# Mutating a nanobody against a Flavobacteriales monooxygenase

A loop tyrosine, offering a ring to pack against and polar groups for hydrogen bonds, marked this site on an antibiotic biosynthesis monooxygenase from Flavobacteriales. The binder was a 125-residue nanobody. All structures and outcomes here were computed, not measured, so binding is only predicted.

Target sequence: MITMQYTFAVPEGQKDAFEESWARVTEIYLHYSNSGGSRLWFEKSTGLYVALALWPSREAYDSREEHIPADNPELEKWGKAMTDTGYTLVEKRELIDRINLWK

Starting nanobody: EVQLQASGGGFVQPGGSLRLSCAASGYDLNRYAVGWFRQAPGKEREFVSAISRAKSGRTYYADSVKGRFTISRDNSKNTVYLQMNSLRAEDTATYYCAPTESFPFFGNESEYDYWGQGTQVTVSS

Predicted complex (target, then binder):
């Protein structure tokens, strides 16, 4: 199992729009893939967002769009809304799960 | 490391055409989305066009090039092309291609990595 970590900087005044668009885009990916789930955090000290996305394998991650219909108006709508927030992807990490003590 | 190389630039008169190529060595480009960006001297890099992973088939264009430029993928040649028609002086720039694993992205250059050297396009009368 792997975890993809994303760190986002979001312009002031765009946080609500970013959270909504991120959630809607993520729901589409969750619906059409075998993702283990995703979560979004806000770090108050830095003002940055952090997301973790769980995947069974790198292969599952690589094929995450395979079953999304090519003509998907919701993905186009919310993908554009997310981009229009002006967010910056500050960091992206692939983490390999070693020890899991989460209940 | 994934690296892409842009080629095919040159000098062209207004209204002319050029076809840019973005090729990868040592890996399967079909597993990545590919974006084209351009930068004129003294200006910020701007988004031009992107094509999703081969299985998705989605294309995106900046408003300034929509209807004049066409992005395409030739899976058998491991290459992405940018066909540029009806070229204008404002299209003069260094053109870069870069891969991304991310989607959806439309114009967000922070999602792209491993920027290779660009290819110069000059539109001049």
């Amino acid at each position: 199992m792997i975890t993809m970590q994303y760190t986002f900087a979001v312009p002031e005044g765009q946080k609500d729009a970013f959270e909504e668009s991120w959630a809607r885009v993520t729901e589409i990916y969750l619906h059409y893939s075998n993702s283990g789930g995703s979560r979004l955090w806000f770090e108050k000290s830095t003002g940055l967002y952090v997301a973790l996305a769980l995947w069974p394998s790198r292969e599952a991650y690589d094929s995450r769009e395979e079953h999304i219909p090519a003509d998907n108006p919701e993905l186009e709508k919310w993908g554009k809304a997310m981009t229009d927030t002006g967010y910056t992807l500050v960091e992206k990490r692939e983490l390999i799960d070693r020890i899991n003590l989460w209940k | 490391e994934v690296q892409l190389q842009a080629s095919g630039g040159g000098f062209v008169q207004p209204g002319g055409s050029l076809r840019l190529s973005c090729a990868a060595s040592g890996y399967d480009l079909n597993r990545y989305a590919v974006g084209w960006f351009r930068q004129a001297p003294g200006k910020e890099r701007e988004f031009v066009s992107a094509i999703s992973r081969a299985k998705s088939g989605r294309t995106y264009y900046a408003d300034s090039v929509k209807g004049r430029f066409t992005i395409s993928r030739d899976n058998s040649k491991n290459t992405v092309y940018l066909q540029m028609n009806s070229l204008r002086a404002e299209d003069t720039a260094t053109y870069y291609c870069a891969p991304t694993e991310s989607f959806p992205f439309f114009g967000n250059e922070s999602e792209y990595d491993y920027w290779g050297q660009g290819t110069q396009v000059t539109v001049s009368s």

Numbering runs sequentially along each chain, without an antibody scheme. Every mutant was made from, and compared with, the best design so far. Residues belong to the nanobody unless assigned to the target.

Initially, the CDR1 loop reached target Asp62, CDR2 met target Glu65, Pro69 and Ala70, and CDR3 spanned the site from target Tyr29 to the tyrosine, Tyr87.

## S56H and S110P

Ser56 hydrogen-bonded to target Glu65, while Ser110 packed on target Thr88 and Leu89 and bonded to the latter's backbone. Predicted binding was weaker, and the mutant was dropped. Its position on the target was uncertain. Proline lacks both a hydroxyl and an amide hydrogen, so it may have broken the Leu89 bond.

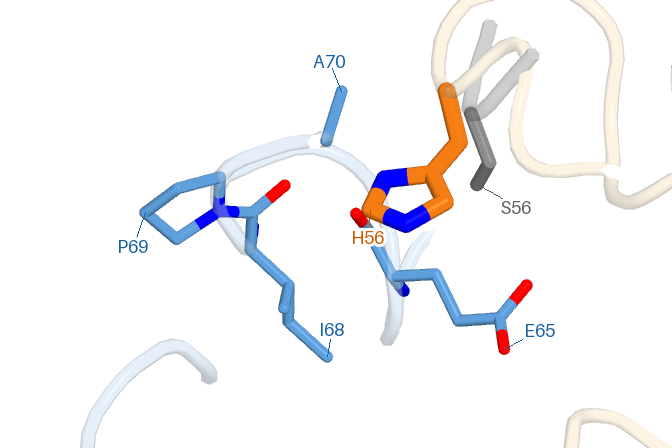
S56H beside target Glu65, Ile68, Pro69 and Ala70, with the old side chain gray, the new one orange and target residues blue. Dashes in these pictures mark polar contacts in a single prediction; some don't hold up in repeat predictions, and the text doesn't count them.

## F106L and N108Q

Phe106 grazed target Thr83, and Asn108 packed on target Tyr87 and bonded to its backbone. The pair was computed to be unfavorable and was discarded. Gln108 preserved the asparagine's contacts, but Leu106 found no consistent partner and Phe103 stopped packing on target Glu65, suggesting that CDR3 had shifted.

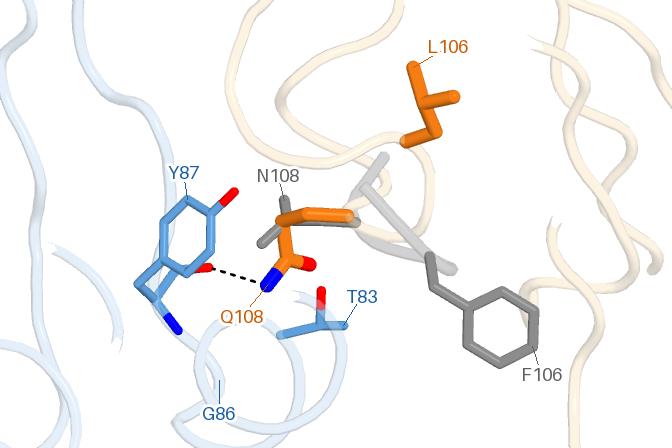
N108Q and F106L near target Thr83, Gly86 and Tyr87.

## R53P, R58Q and N108I

Arg53 lay near the like-charged target Arg64, Arg58 bonded to the backbone of target Pro69 and Ala70, and Asn108 held target Tyr87. A large predicted loss ruled this mutant out. No reliable binding mode emerged; proline may have distorted CDR2.

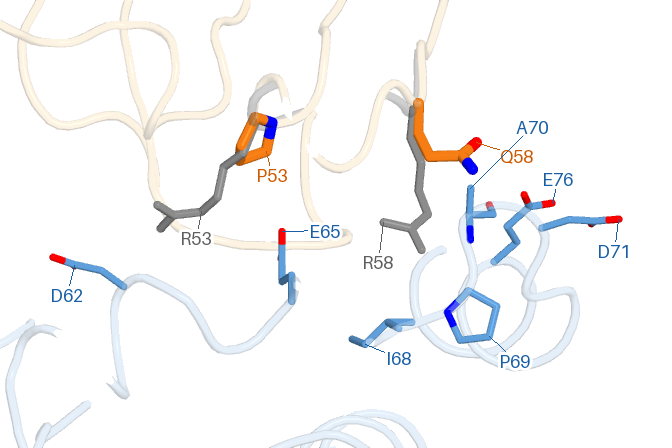
R58Q and R53P overlaid on the earlier pose, near target Asp62, Glu65 and Ala70.

## R58K and F105A

Arg58 rested on target Ala70, and Phe105 only brushed target Thr83. Predicted binding was essentially unchanged, so the starting design stayed. Lys58 bonded to the backbone of target Glu65 and Ile68 instead, and Ala105 made no lasting contact. The ring at 105 appeared dispensable.

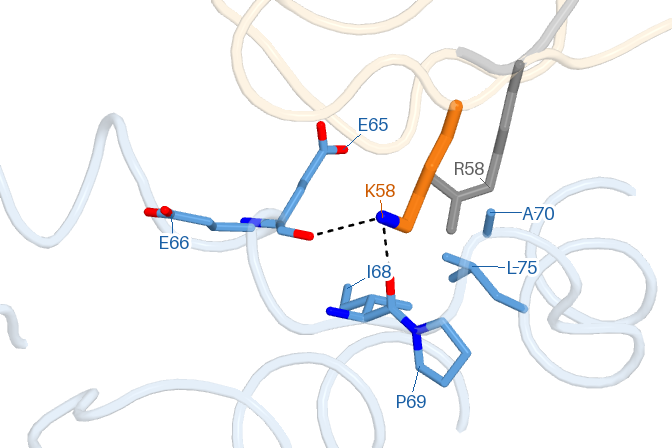
R58K among target Glu65, Ile68 and Ala70.

## K55G and R58Q

Lys55 skimmed target Glu66, and Arg58 bonded to the target's Pro69–Ala70 backbone. Predicted binding was stronger, making this the best design so far. Gln58 bonded to the backbone of target Ile68, Pro69, Asp71 and Asn72 and packed on target Ala70 and Leu75. Gly57 and Thr59 gained bonds to target Asp71. An amide both donates and accepts hydrogen bonds, which probably suited this loop, although Gly55 may have helped.

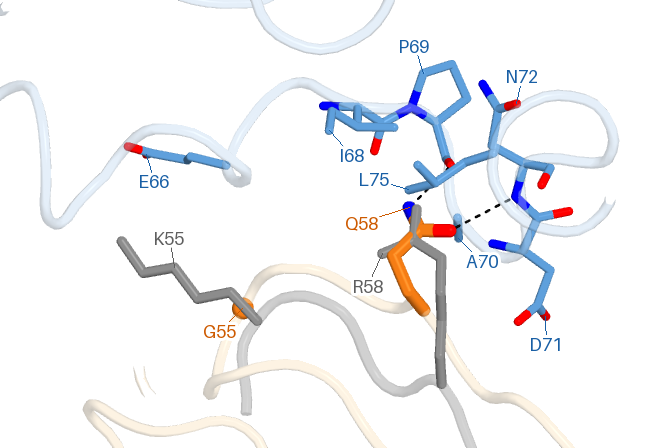
R58Q and K55G by target Glu66, the Ile68–Asn72 loop and Leu75.

## G57N, S102R and F105G

Gly57 shared a backbone bond with target Asp71, Ser102 lay at the fringe of target Arg64, Leu89 and Lys92, and Phe105 now lacked a regular partner. The result was a predicted gain, and all three were carried forward. Arg102 packed on target Tyr6 and Phe8, plausibly because its long, flat-tipped side chain suits aromatic rings. Asn57 kept the backbone bond and added packing on target Ala70, while Arg53 switched its salt bridge from target Glu65 to Asp62.

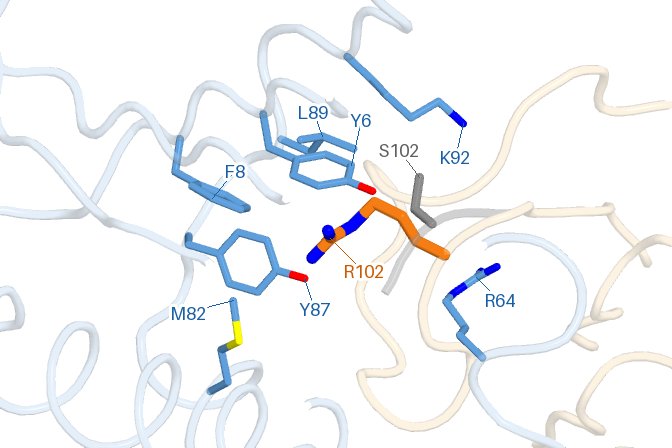
S102R near target Tyr6, Phe8, Leu89 and Lys92.

## R53Y, F106Y and G107N

Arg53 formed a salt bridge with target Asp62, Phe106 packed on target Gly79, and Gly107 grazed target Thr83. The mutant was rejected, with far weaker predicted binding. Yet Tyr53 spread along target Asp62 to Glu65, Tyr106 stayed on Gly79, and Asn107 bonded to Thr83. Losing the salt bridge and Ser110's packing on target Leu89 may have mattered, but the contacts hardly explain so large a drop.

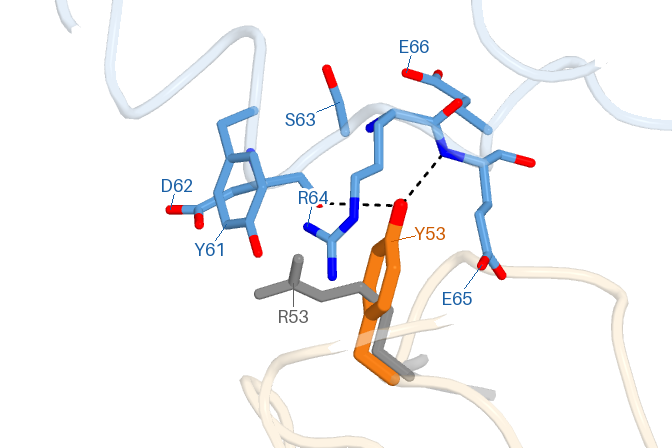
R53Y alongside target Asp62, Ser63, Arg64 and Glu65.

## Q58R and R102S

Gln58 gripped the target's Ile68–Asn72 backbone, and Arg102 lay on target Tyr6 and Phe8. Reverting both gave a predicted loss and was not adopted. Arg58 bonded toward target Glu65 and no longer reached Asp71 or Asn72; Ser102 bonded to target Lys92 but left the rings. Either change could have been responsible.

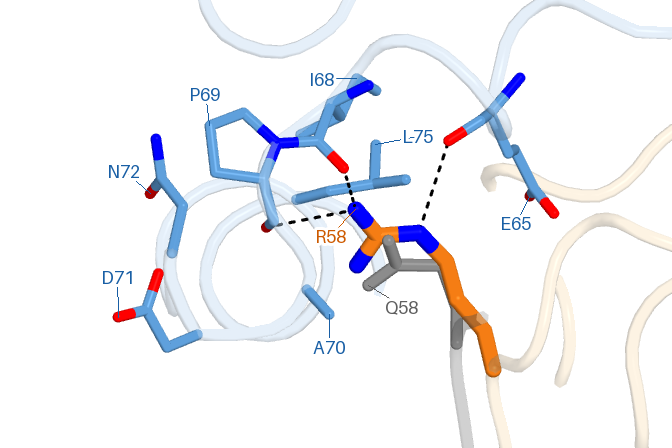
Q58R with target Glu65, Ile68, Asp71 and Asn72.

## G55R and F103H

Gly55 lightly touched target Glu66, as Phe103 did target Tyr29 and Glu65. These mutations were computed to be strongly unfavorable and were set aside. Arg55 gained a salt bridge to target Glu59, and His103 bonded to target Tyr29. However, Asn57 and Gln58 lost backbone bonds to target Asp71 and Asn72, respectively, so the new contacts perhaps pulled CDR2 off that loop.

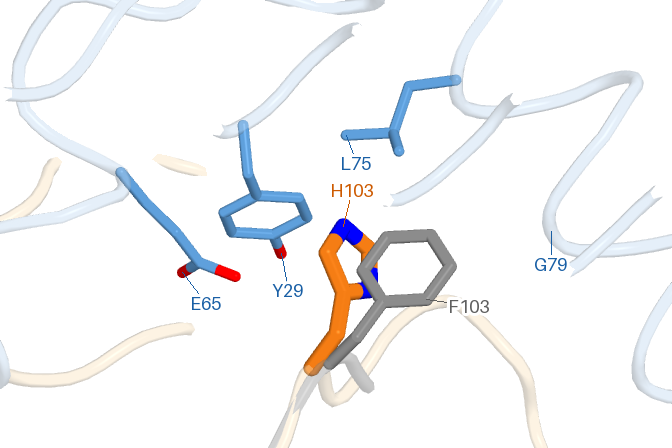
F103H near target Tyr29, Glu65 and Leu75.

## R31G, T59G and N108D

Arg31 paired with target Asp62, Thr59 bonded to target Asp71, and Asn108 bonded to the target's Tyr87 backbone. Predicted binding became much weaker, and none was kept. The complex could not be modelled with confidence. Glycine removes side-chain bonds, and aspartate cannot donate hydrogen bonds as asparagine does, so all three were suspect.

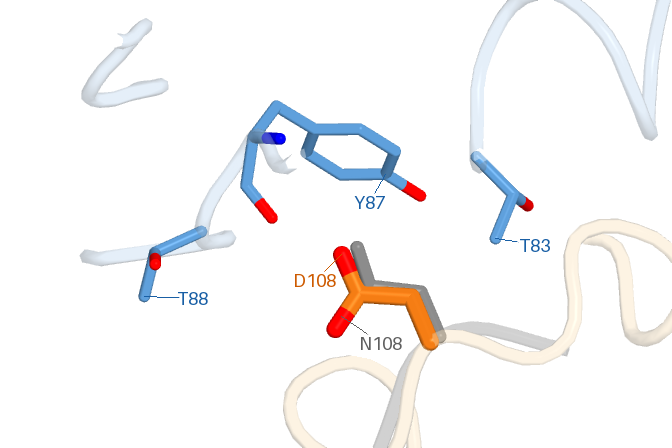
N108D superimposed on the earlier pose, by target Thr83, Tyr87 and Thr88.

## F103L, P104S and N108I

Phe103 skimmed target Tyr29 and Glu65, Pro104 no longer had a stable contact, and Asn108 held target Tyr87. This combination was computed to be favorable and became the best design so far. Leu103 remained peripheral, Ser104 packed on target Met82, and Ile108 traded the hydrogen bond for packing on target Thr83, Gly86 and Tyr87. Broader nonpolar contact may have helped. With R58Q and N108I both now accepted, R53P seemed the likeliest cause of their earlier joint loss.

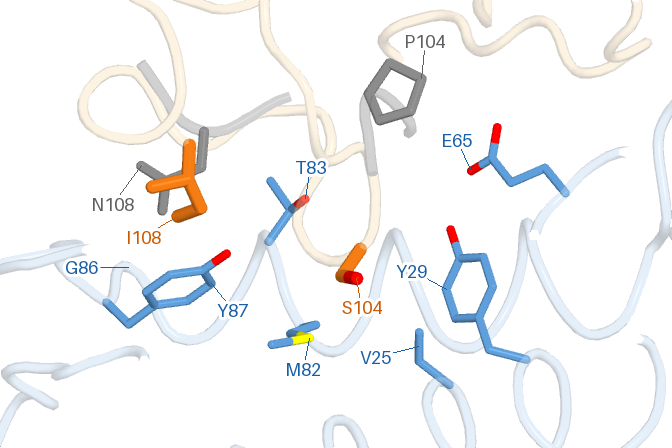
N108I and P104S near target Met82, Thr83, Gly86 and Tyr87.

## T59Q, S104T and E111N

Thr59 bonded to target Asp71, Ser104 sat against target Met82, and Glu111 bonded to target Tyr87 while packing on it and Leu89. The predicted loss was large, and the mutant was abandoned. Its placement was unreliable, but altered side-chain lengths at 59 and 111 could have spoiled hydrogen bonds in both loops.

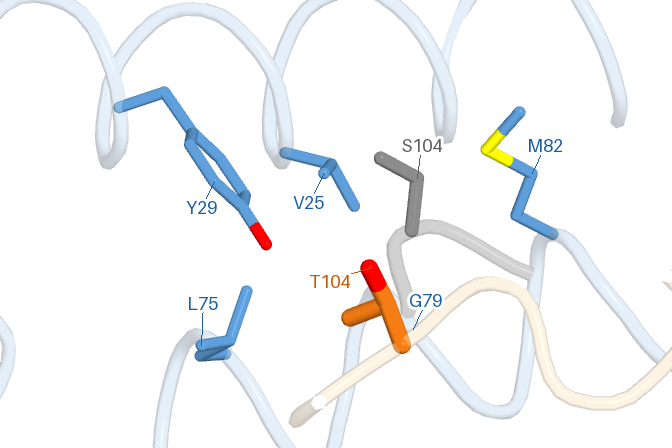
S104T among target Val25, Tyr29, Leu75 and Met82.

## F106E, I108S and E111W

Phe106 packed on target Gly79 and Lys80, Ile108 on target Thr83, Gly86 and Tyr87, and Glu111 on target Tyr87 and Leu89. Far weaker predicted binding excluded this set. The nanobody sat differently, with Trp111 against target Tyr6, Phe8, Met82, Tyr87 and Leu89, while Glu106 and Ser108 hardly engaged. The large ring apparently could not compensate for the packing lost.

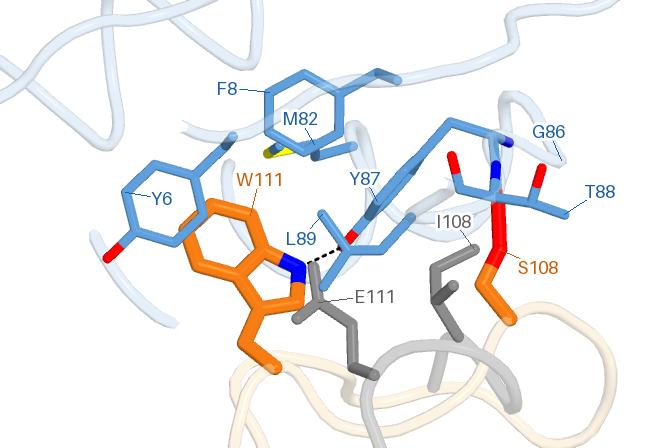
E111W and I108S near target Tyr6, Phe8, Tyr87 and Leu89.

## S52N, R53A and S110D

Ser52 brushed target Glu65, Arg53 packed on target Asp62 and bonded to its backbone, and Ser110 bonded to the target's Leu89 backbone. The trio was computed to be highly unfavorable and went no further. No dependable pose was found. Alanine probably could not reach Asp62, and aspartate may have fitted poorly against the target's strand.

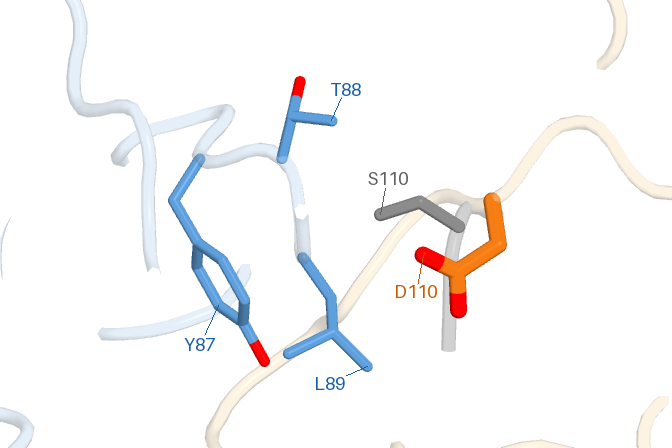
S110D laid onto the earlier pose, beside target Tyr87, Thr88 and Leu89.

## Q58R, S104P and I108G

Gln58 bonded to the backbone of target Pro69, Asp71 and Asn72, Ser104 touched target Met82, and Ile108 covered target Tyr87. A steep predicted loss left the best design so far in place. The binding mode was unresolved; undoing two accepted mutations while deleting the isoleucine side chain plausibly loosened both loops.

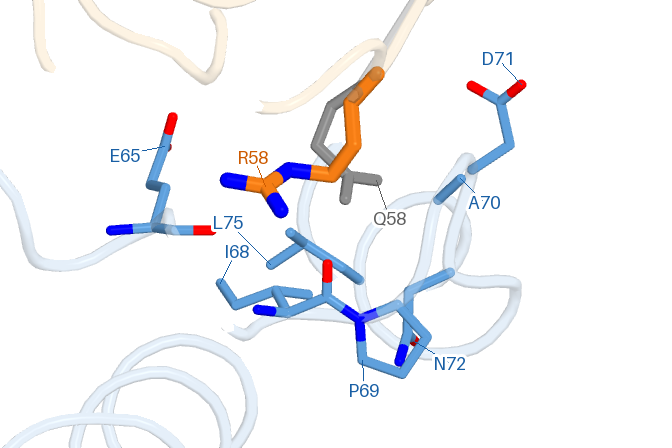
Q58R overlaid on the earlier pose, near target Pro69, Asp71 and Asn72.

## R31S, N57G and I108G

Arg31 now only grazed target Asp62, Asn57 packed on target Ala70, and Ile108 lay across target Thr83, Gly86 and Tyr87. Predicted binding was much weaker, so these were not retained. The mutant had no well-defined pose. The glycines presumably removed packing and made the loops more flexible.

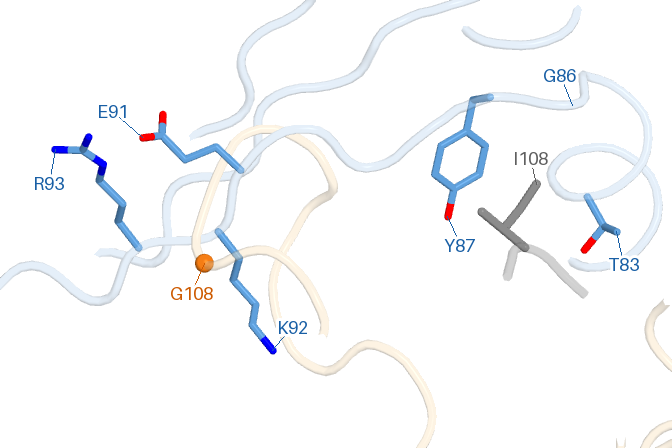
I108G superimposed on the earlier pose, by target Thr83, Gly86 and Tyr87.

## Q58W, F106Q and G107L

Gln58 held the target's Pro69–Asn72 loop, Phe106 packed on target Gly79 and Lys80, and the backbones of Phe106 and Gly107 bonded to target Thr83. This mutant was declined after a large predicted loss. Its orientation was uncertain. Tryptophan could not reproduce the amide's bonding, and leucine may have crowded the target helix.

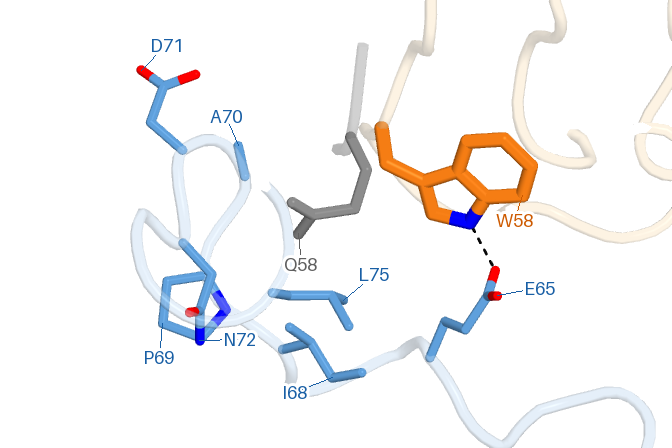
Q58W near target Pro69, Asp71, Asn72 and Leu75.

## What the target wants from a binder

The overall best design carried K55G, G57N, R58Q, S102R, F103L, P104S, F105G and N108I. Its interface was confidently modelled, and its predicted binding was far stronger than at the start.

Final nanobody: EVQLQASGGGFVQPGGSLRLSCAASGYDLNRYAVGWFRQAPGKEREFVSAISRAGSNQTYYADSVKGRFTISRDNSKNTVYLQMNSLRAEDTATYYCAPTERLSGFGIESEYDYWGQGTQVTVSS

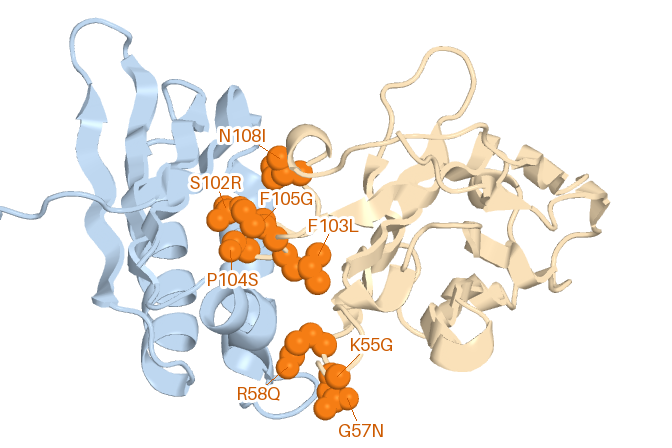
The final complex, with the target pale blue, the nanobody pale orange and side chains that differ from the start as orange spheres.

In CDR2, the predictions favor Asn57, Gln58 and Thr59 as compact polar partners for the target's Pro69–Asn72 loop, with Arg53 reaching target Asp62. Nearby, framework Asp63 and Lys66 formed salt bridges with target Lys80 and Glu76, respectively.

In CDR3, they favor acidic Glu101 by target Arg58 and Lys92, long Arg102 on target Tyr6 and Phe8, and small Ser104 at target Met82. Aromatic Phe106, Gly107 and nonpolar Ile108 covered the target from Gly79 to Tyr87, while Ser110 and Glu111 supplied hydrogen bonds to target Leu89 and Tyr87.

The predictions argue against replacing Arg53, Thr59 or Ser110, putting arginine or tryptophan at 58, stripping the side chain from 108, or adding contacts at the expense of existing ones. Because mutations always came in groups, each single-position preference remains an inference.